A tryptophan in one of the strands of MbtH, a bacterial protein, stood out at the site this nanobody addressed. Around it lay two more tryptophans in loops and a helical face carrying both greasy and charged side chains. Every structure described here, and every judgment about binding, was computed rather than measured.

The target sequence: MFDDDQATYVVVVNHEEQYSIWPAHRELPAGWRSDGTTGTRNECLDHIEQVWIDMRPLSLRRRMADAA

The starting nanobody: QVQLVESGGGSVQAGGSLRLSCAASGSTLRDYAVGWFRQAPGKEREGVAALLPRMRATYYANSVKGRFTVSLDNAKNTVYLQMNSLKPEDTALYYCAASDFLFSEVLSPSVYNYWGQGTQVTVSA

Predicted structure:
């Protein structure tokens, strides 16, 4: 439901430090873990905006740091 | 529930331009991953461009970088694909898609759960 603003979501993150949201009642998809943040859709998106600064996959970021 | 309706397809000569539109109803696309995909006959559906409006991020397939631009008009709840310098290999059925949950791999069709019916783009040599 796109516009159920009472629904609860969890912020999830994968091993590449990329972010998504997920319905709080559903089993997490493979490869994703909770980052500890729950709330409304908007609260979860606000959190992602604050923490997902460098949107490059982690593996790329590490390769570039190793080359420096 | 979101419903997506594409428009703006048609026939053009190589080198020409078209702008595709995808009007959404039922929800505001600002909070979603939004993508454009295309499928030529006998080929798999492939990602062309995508947008994460809240994160102000855009993504493009290498084959269209510099020629195509994706954008969102929040007031009209409509996403656009501006296609310039069109080539015959751009000929395909173009789809708009939205994802309410997954924001990684946004050029992959597998992350999208809402799809339009498509609009045909045909580019003559």
């Amino acid at each position: 439901m796109f516009d159920d603003d009472q629904a609860t979501y969890v912020v999830v993150v994968n091993h590449e430090e990329q972010y998504s949201i997920w319905p709080a009642h559903r089993e997490l998809p493979a490869g994703w873990r909770s980052d500890g943040t729950t709330g409304t859709r908007n609260e979860c998106l606000d959190h992602i905006e604050q923490v997902w600064i460098d949107m490059r996959p982690l593996s790329l970021r590490r390769r570039m740091a190793d080359a420096a | 529930q979101v419903q997506l309706v594409e428009s703006g397809g048609g026939s053009v000569q190589a080198g020409g331009s078209l702008r595709l539109s995808c009007a959404a109803s039922g929800s505001t696309l600002r909070d979603y991953a939004v993508g454009w995909f295309r499928q030529a006959p006998g080929k798999e559906r492939e990602g062309v461009a995508a947008l994460l409006p809240r994160m102000r991020a855009t993504y493009y397939a290498n084959s269209v970088k510099g020629r195509f631009t994706v954008s969102l008009d929040n007031a009209k709840n409509t996403v656009y694909l501006q296609m310039n310098s069109l080539k015959p290999e751009d000929t395909a059925l173009y789809y708009c898609a939205a994802s309410d949950f997954l924001f990684s791999e946004v050029l992959s069709p597998s992350v999208y759960n809402y799809w339009g019916q498509g609009t045909q783009v045909t580019v003559s040599a």

Residues are numbered sequentially along each chain, not by an antibody scheme. At the start, the binder's CDR3 lay against the target's strands: Phe101 met target Tyr9, Trp22 and Pro23, Leu102 met Trp22 and Trp32, and Phe103 bridged from the strand to helical Leu45 and Ile48. In CDR2, binder Arg54 formed salt bridges with target Asp46 and Glu49. This nanobody was the first working design, and each new design was built from, and compared with, the working design of the moment.

The first design, G26T/L52Y/Y114F, was predicted to bind far more weakly. Binder Leu52 in CDR2 had rested against target Trp52, while Gly26 and Tyr114 had no regular partners. The variant could not be placed reliably on the target. A tyrosine may have been too large at position 52, but the three edits could not be separated.

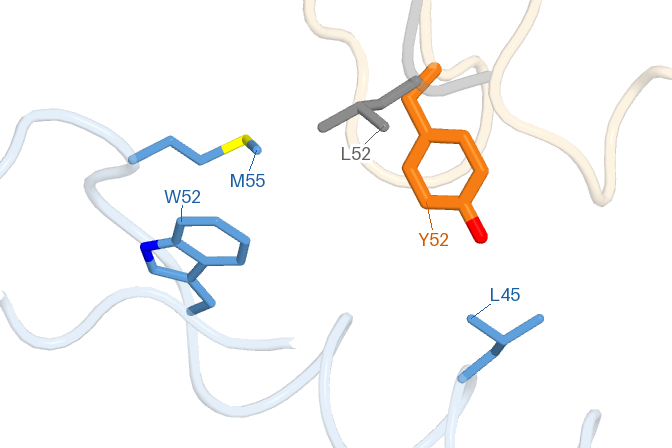
L52Y is shown near target Leu45, Trp52 and Met55, with the old side chain gray, the new one orange and target residues blue, as in the other close-ups. In every panel, a dashed line is a polar contact in that particular model; a bond that most other predictions lack is treated as absent in the text.

With L52G/M55R/F101G, predicted binding was greatly reduced. Binder positions 52 and 55 lost their hydrophobic partners, and Gly101 only grazed the strand where phenylalanine had packed and made a backbone hydrogen bond to target Ile21. The nanobody shifted, gaining other CDR2 contacts but separating its Phe103 from target Ile48. Removing two hydrophobic side chains outright probably cost more than the new pose returned.

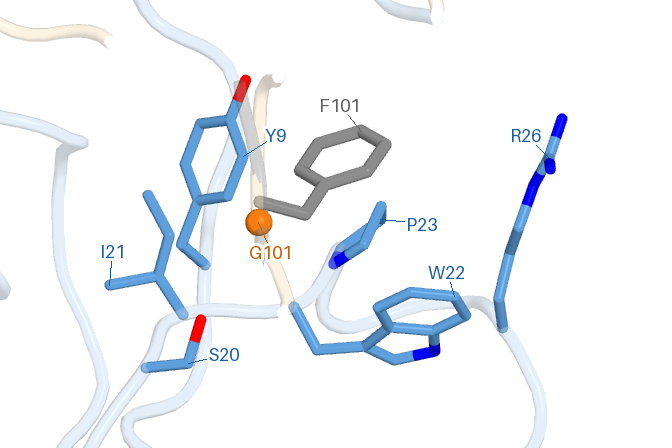
F101G is shown with target Tyr9, Ile21, Trp22 and Pro23.

D100S/F103V, both in CDR3, was predicted to be very harmful. Binder Asp100 had hydrogen-bonded to target Arg41 through its backbone, which serine could in principle also do. Valine, however, is much shorter than Phe103, which had spanned target Tyr19, Ser20, Ile21, Leu45 and Ile48. That made it the likelier culprit, although no dependable pose emerged to confirm this.

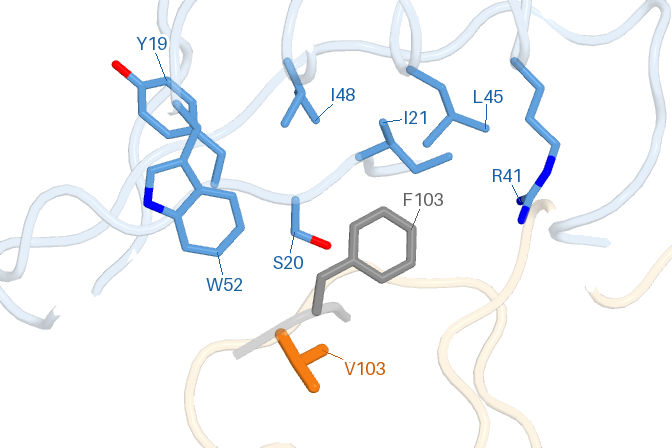
F103V is shown among target Tyr19, Ser20, Ile21, Leu45 and Ile48.

The pair D31V/S104W also lowered predicted binding sharply, leaving the complex uncertain. Binder Asp31 in CDR1 had touched target Leu45 and made a backbone hydrogen bond to Arg41. Ser104 had fitted against target Gln18 and Trp32, where a bulky indole may have found too little room.

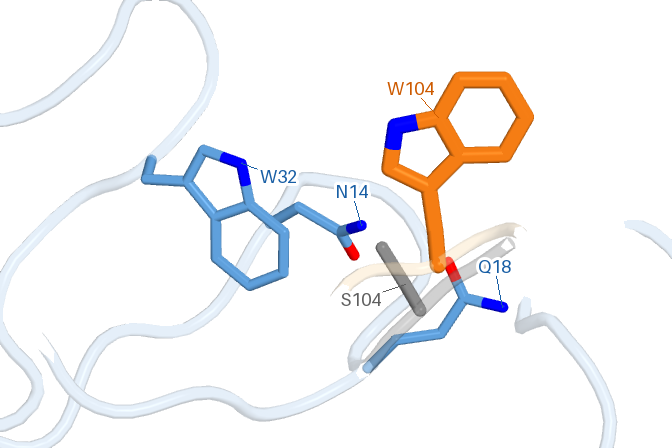
S104W, laid onto the earlier design's pose, is shown beside target Asn14, Gln18 and Trp32.

S27R/D31P, in CDR1, was predicted to bind much more weakly. The binder's new Arg27 only brushed target Asp3 and Asp4, and Pro31 lost the backbone hydrogen bond to Arg41. Binder Asp100 gained a salt bridge with that arginine, but Phe103 left target Ile48. Proline restricts the backbone and may have distorted the loop.

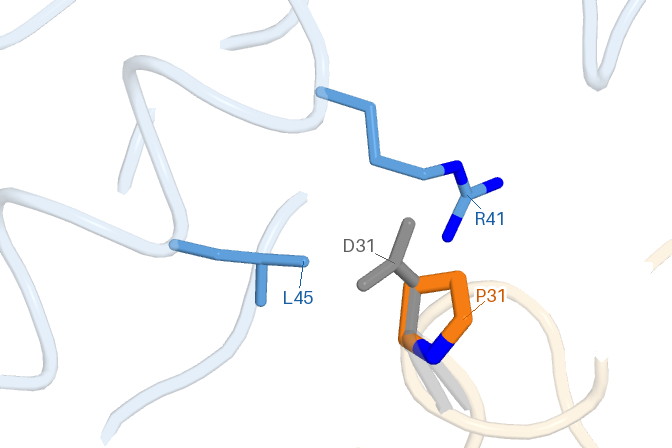
D31P is shown next to target Arg41 and Leu45.

For S27Y/D31V/M55S, the predicted loss of binding was large, and no convincing pose was found. Binder Ser27 had been free of lasting contacts, but Met55 had covered target Ile48 and Met55, which a small polar serine could hardly do. Valine at position 31 had now appeared in two poor designs, though never alone.

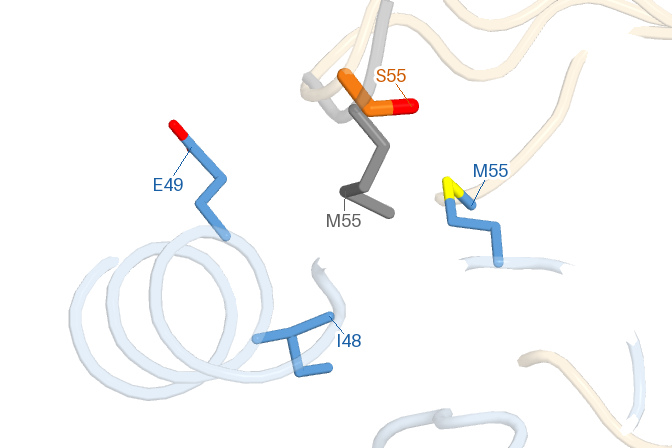
M55S, laid onto the earlier design's pose, is shown with target Ile48, Glu49 and Met55.

Exchanging both CDR3 phenylalanines, F101L/F103L, was predicted to be severely harmful. The model no longer settled on an arrangement for the complex. Leucine preserves hydrophobicity, so the result suggested that at least one position needed the reach or flat face of a ring against the target's strand from Tyr19 to Pro23.

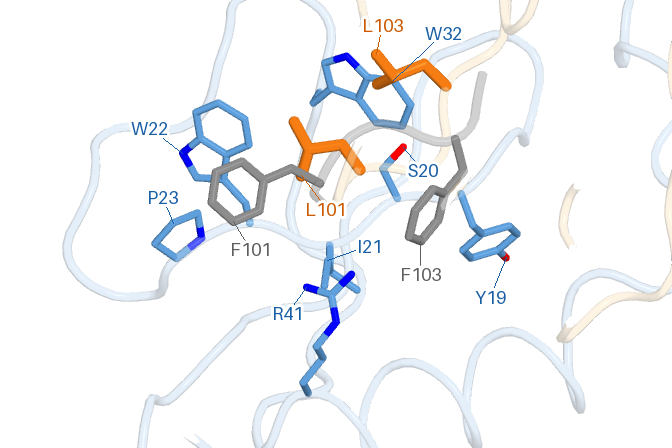
F101L/F103L, laid onto the earlier design's pose, is shown along target Tyr19, Ser20, Ile21, Trp22 and Pro23.

D31N/F103Y reduced predicted binding by a wide margin. Binder Asn31 kept the old contacts and added a hydrogen bond to target Asn42. Tyr103 still met target Tyr19 and Ser20 and now reached Trp52, but it lost Ile21, Leu45, Ile48 and the backbone bond to Ser20. Binder Leu102 also parted from target Trp32. The added hydroxyl apparently suited this hydrophobic spot poorly and displaced the ring.

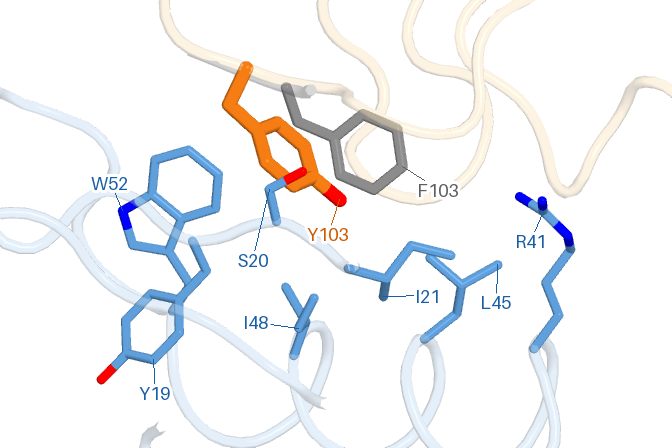
F103Y is shown with target Tyr19, Ser20, Ile21, Leu45, Ile48 and Trp52.

D100A/S104A was predicted to bind more tightly and became the working design. Binder Ala100 kept the backbone hydrogen bond to target Arg41, so that bond did not need the acid. Ala104 lay against target Gln18 and Trp32 as serine had, and binder Phe101 gained packing with target Ile21. Small nonpolar side chains may have been easier to bury, though neither edit could be credited separately.

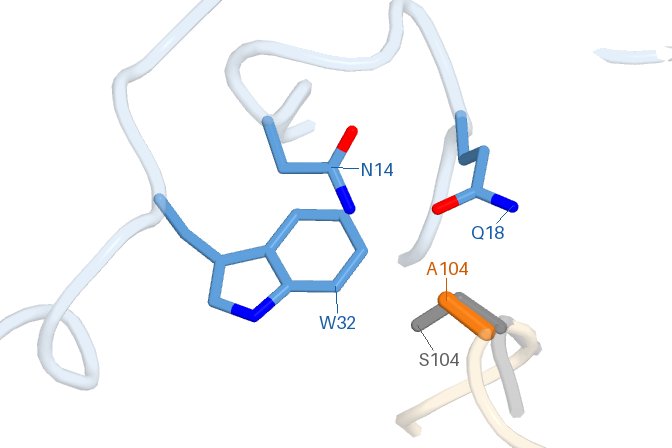
S104A is shown beside target Asn14, Gln18 and Trp32.

Next came D31W/R54W/F103L, for which predicted binding fell steeply. No trustworthy pose remained. Tryptophan could not reproduce the salt bridges from binder Arg54 to target Asp46 and Glu49, and the design also removed the Phe103 ring and put bulk at position 31, next to the helix. Any of these could have contributed.

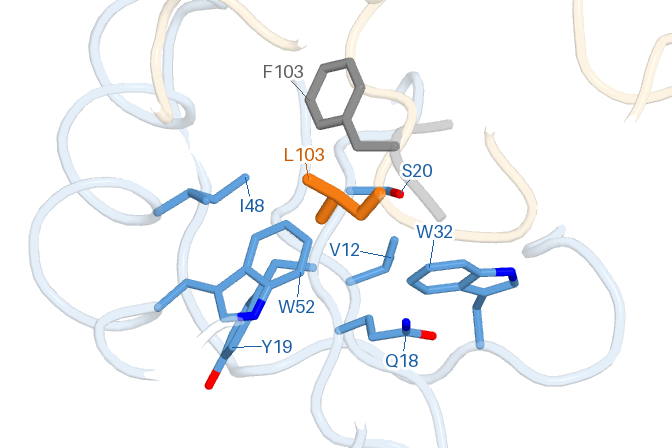
F103L, laid onto the earlier design's pose, is shown near target Tyr19, Ser20, Ile48 and Trp52.

D31W/F101W was predicted to bind far more weakly, with its placement unresolved. Binder Phe101 had nestled among target Tyr9, Ile21, Trp22 and Pro23 while pairing backbone to backbone with Ile21. A larger ring might have disturbed that close fit, but the accompanying tryptophan at position 31 was an equally possible cause.

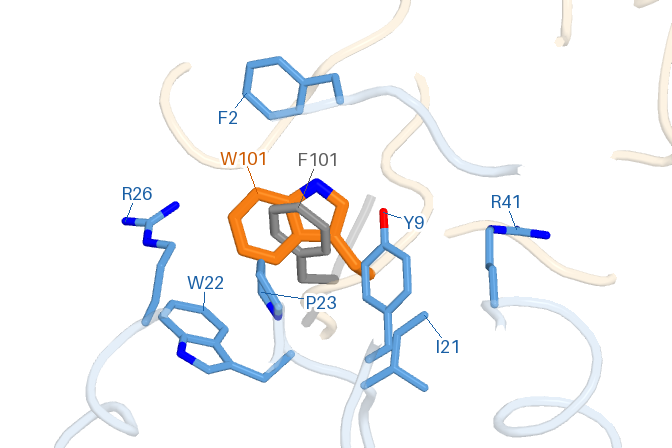
F101W is shown among target Tyr9, Ile21, Trp22 and Pro23.

Enlarging two side chains with Y32W/L52Y was predicted to do great harm. Binder Tyr32 in CDR1 had only skimmed target Arg41, and Leu52 had leaned on target Trp52. As in the earlier design containing L52Y, the pose was unreliable, which was consistent with crowding in CDR2 without proving it.

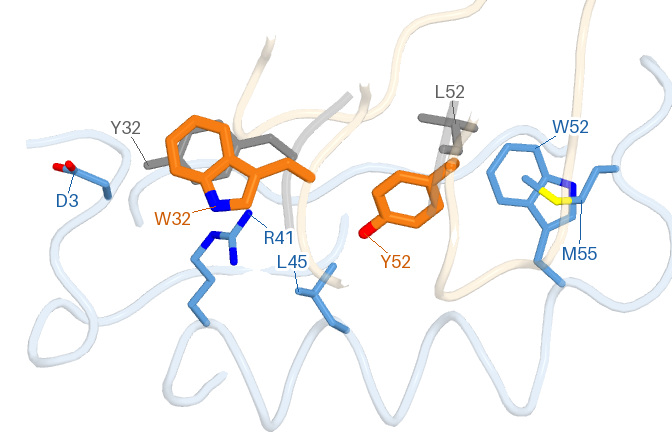
Y32W/L52Y is shown with target Asp3, Arg41, Leu45, Trp52 and Met55.

L52F/A100F left predicted binding much reduced. Binder Phe52 lost target Trp52 and made only glancing contact with Leu45. Phe100 packed against target Asp3 and Arg41 but gave up the backbone hydrogen bond, and binder Asp31 slipped off target Leu45. The larger rings seemed to displace existing contacts more than add to them.

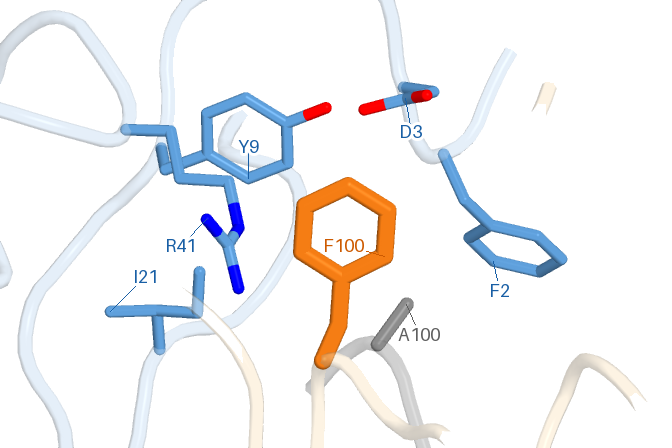
A100F is shown near target Phe2, Asp3 and Arg41.

D31S/A57K was predicted to be harmless, with binding about the same, and was not carried forward. Binder Ser31 kept the backbone bond to target Arg41 and added a second hydrogen bond to it, while losing Leu45. Lys57 in CDR2 touched target Met55 as alanine had. Aspartate was therefore apparently not essential at position 31.

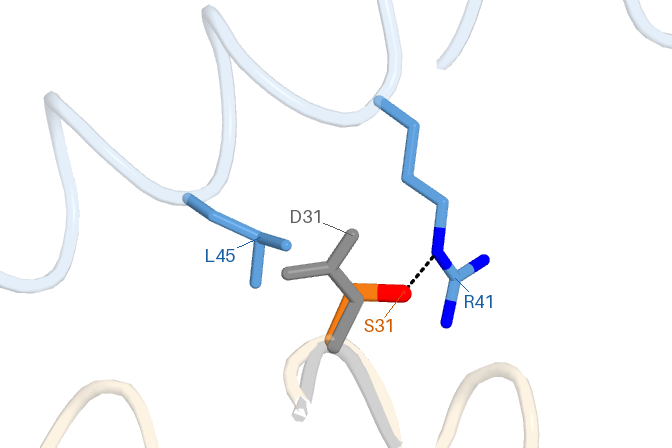
D31S is shown next to target Arg41 and Leu45.

With L52I/F101L/A104R, the nanobody was predicted to bind much more weakly and had no well-defined pose. The edits branched the side chain facing target Trp52, removed the ring beside Trp22, and put a long cation where alanine had met Gln18 and Trp32. Each was a plausible misfit, and their shares remained unknown.

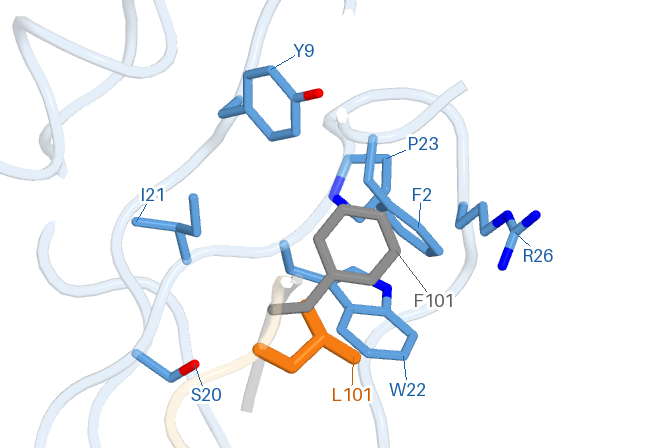
F101L is shown with target Tyr9, Ile21, Trp22 and Pro23.

M55R/R56G/L102I improved predicted binding, and all three edits entered the working design. Binder Arg55 gave up target Ile48 but kept Met55, packed against Glu49 and hydrogen-bonded to the backbone of Trp52. Arginine offers a long aliphatic stem and a polar tip, which plausibly suited this mixed surface. Binder position 56 had no lasting contact before or after, Ile102 retained target Trp22 and Trp32, and Leu52 lost its contact with target Trp52. M55R had earlier appeared in a poor design alongside L52G/F101G, so its value probably depended on context.

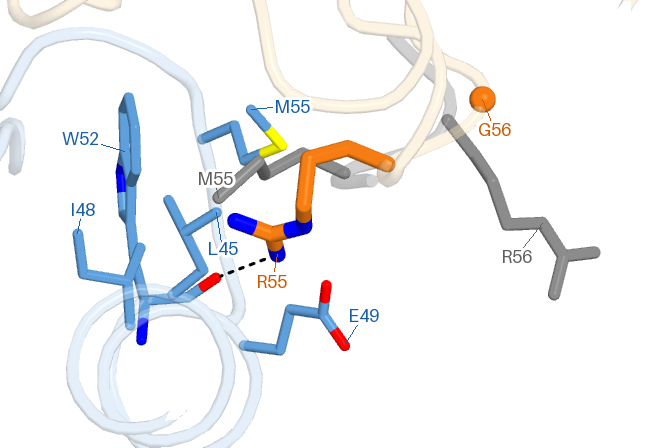
M55R/R56G is shown with target Ile48, Glu49, Trp52 and Met55.

Y32D/A104I was predicted to be harmful. Binder Asp32 formed a salt bridge with target Arg41, where tyrosine had made only faint contact, and Ile104 added target Trp52 to Gln18 and Trp32. These gains did not explain the decline. The cost of stripping water from a charge, or strain from a larger side chain, may have outweighed them.

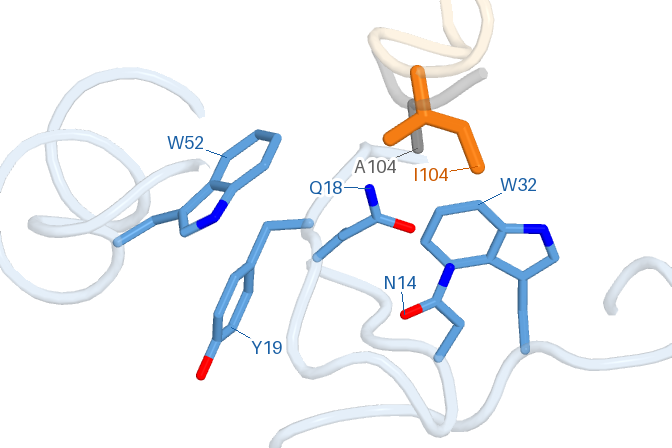
A104I is shown with target Gln18, Trp32 and Trp52.

For R55T/Y59E/I102F, predicted binding was heavily reduced. Binder Thr55 still touched target Met55 but lost Glu49 and the hydrogen bond to Trp52. Glu59 in CDR2 lost the tyrosine's slight contact with target Met55. Phe102 kept target Trp22 and Trp32 and added Pro29, so the visible losses lay in CDR2, although the larger ring could also have been costly.

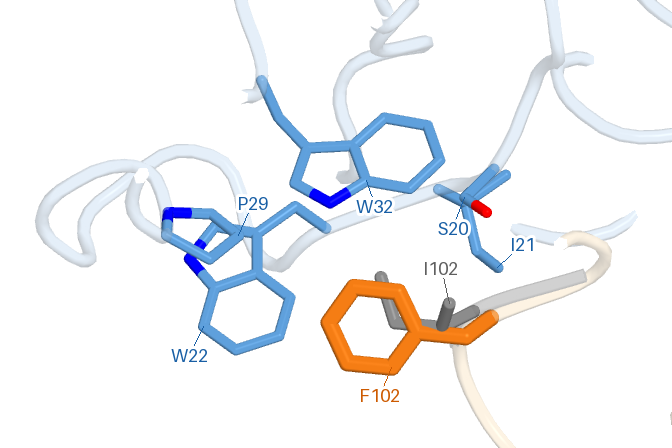
I102F is shown with target Trp22, Pro29 and Trp32.

S27K/Y114L was predicted to be helpful and became the working design. Neither binder position had held a steady contact. Now Lys27 in CDR1 formed salt bridges with target Asp3 and Asp5, and Leu114 in CDR3 packed against target Phe2. Binder Val2 and Tyr32 also met Phe2, and Tyr32 packed against Asp3, while Asp31 lost target Leu45. Together the edits appeared to secure the target's N-terminal segment, matching its acids with a cation and its ring with nonpolar surface.

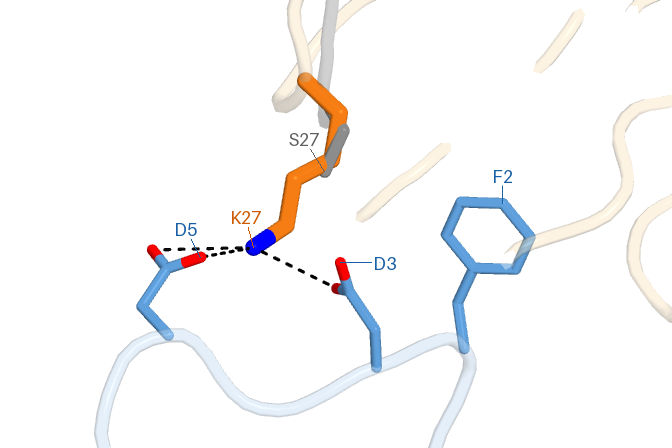
S27K is shown with target Phe2, Asp3 and Asp5.

That design was the best overall. It carried S27K/M55R/R56G/D100A/L102I/S104A/Y114L, had a confidently modelled interface, and was predicted to bind far more tightly than the start.

Its sequence: QVQLVESGGGSVQAGGSLRLSCAASGKTLRDYAVGWFRQAPGKEREGVAALLPRRGATYYANSVKGRFTVSLDNAKNTVYLQMNSLKPEDTALYYCAASAFIFAEVLSPSVYNLWGQGTQVTVSA

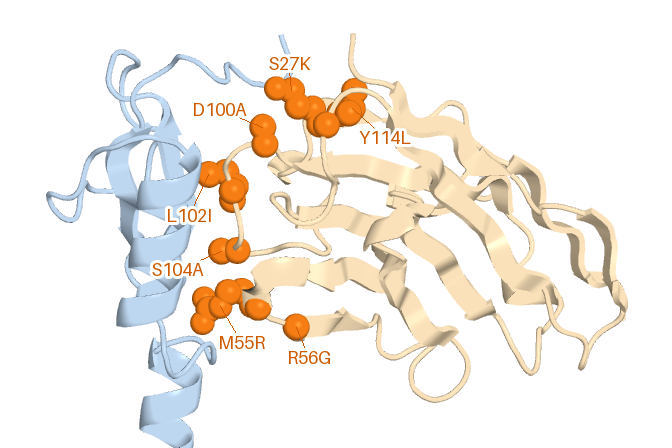
The whole final complex is shown with the target pale blue, the binder pale orange and the side chains that differ from the start as orange spheres.

The predictions favored a hydrophobic CDR3 core against this target, with the caution that edits were always tested in groups. Phenylalanine was preferred at binder position 101, beside target Tyr9, Trp22 and Pro23, and at 103, between the strand and Leu45 and Ile48. An aliphatic side chain suited position 102 against the target's Trp22 and Trp32, and alanine suited 100 and 104. Backbone hydrogen bonds ran from binder positions 31 and 100 to target Arg41, from 101 to Ile21 and from 103 to Ser20.

Around that core, the predictions favored long cations facing the target's acids: binder Arg54 at Asp46 and Glu49, Arg55 near Glu49 and the Trp52 backbone, and Lys27 at Asp3 and Asp5. Binder Leu114 supplied a nonpolar partner for target Phe2. They disfavored designs that replaced either core phenylalanine or Leu52, added bulk at 100 or 104, shortened 55, or put proline or a hydrophobic residue at 31. An extra salt bridge or packing contact was not in itself enough to improve predicted binding.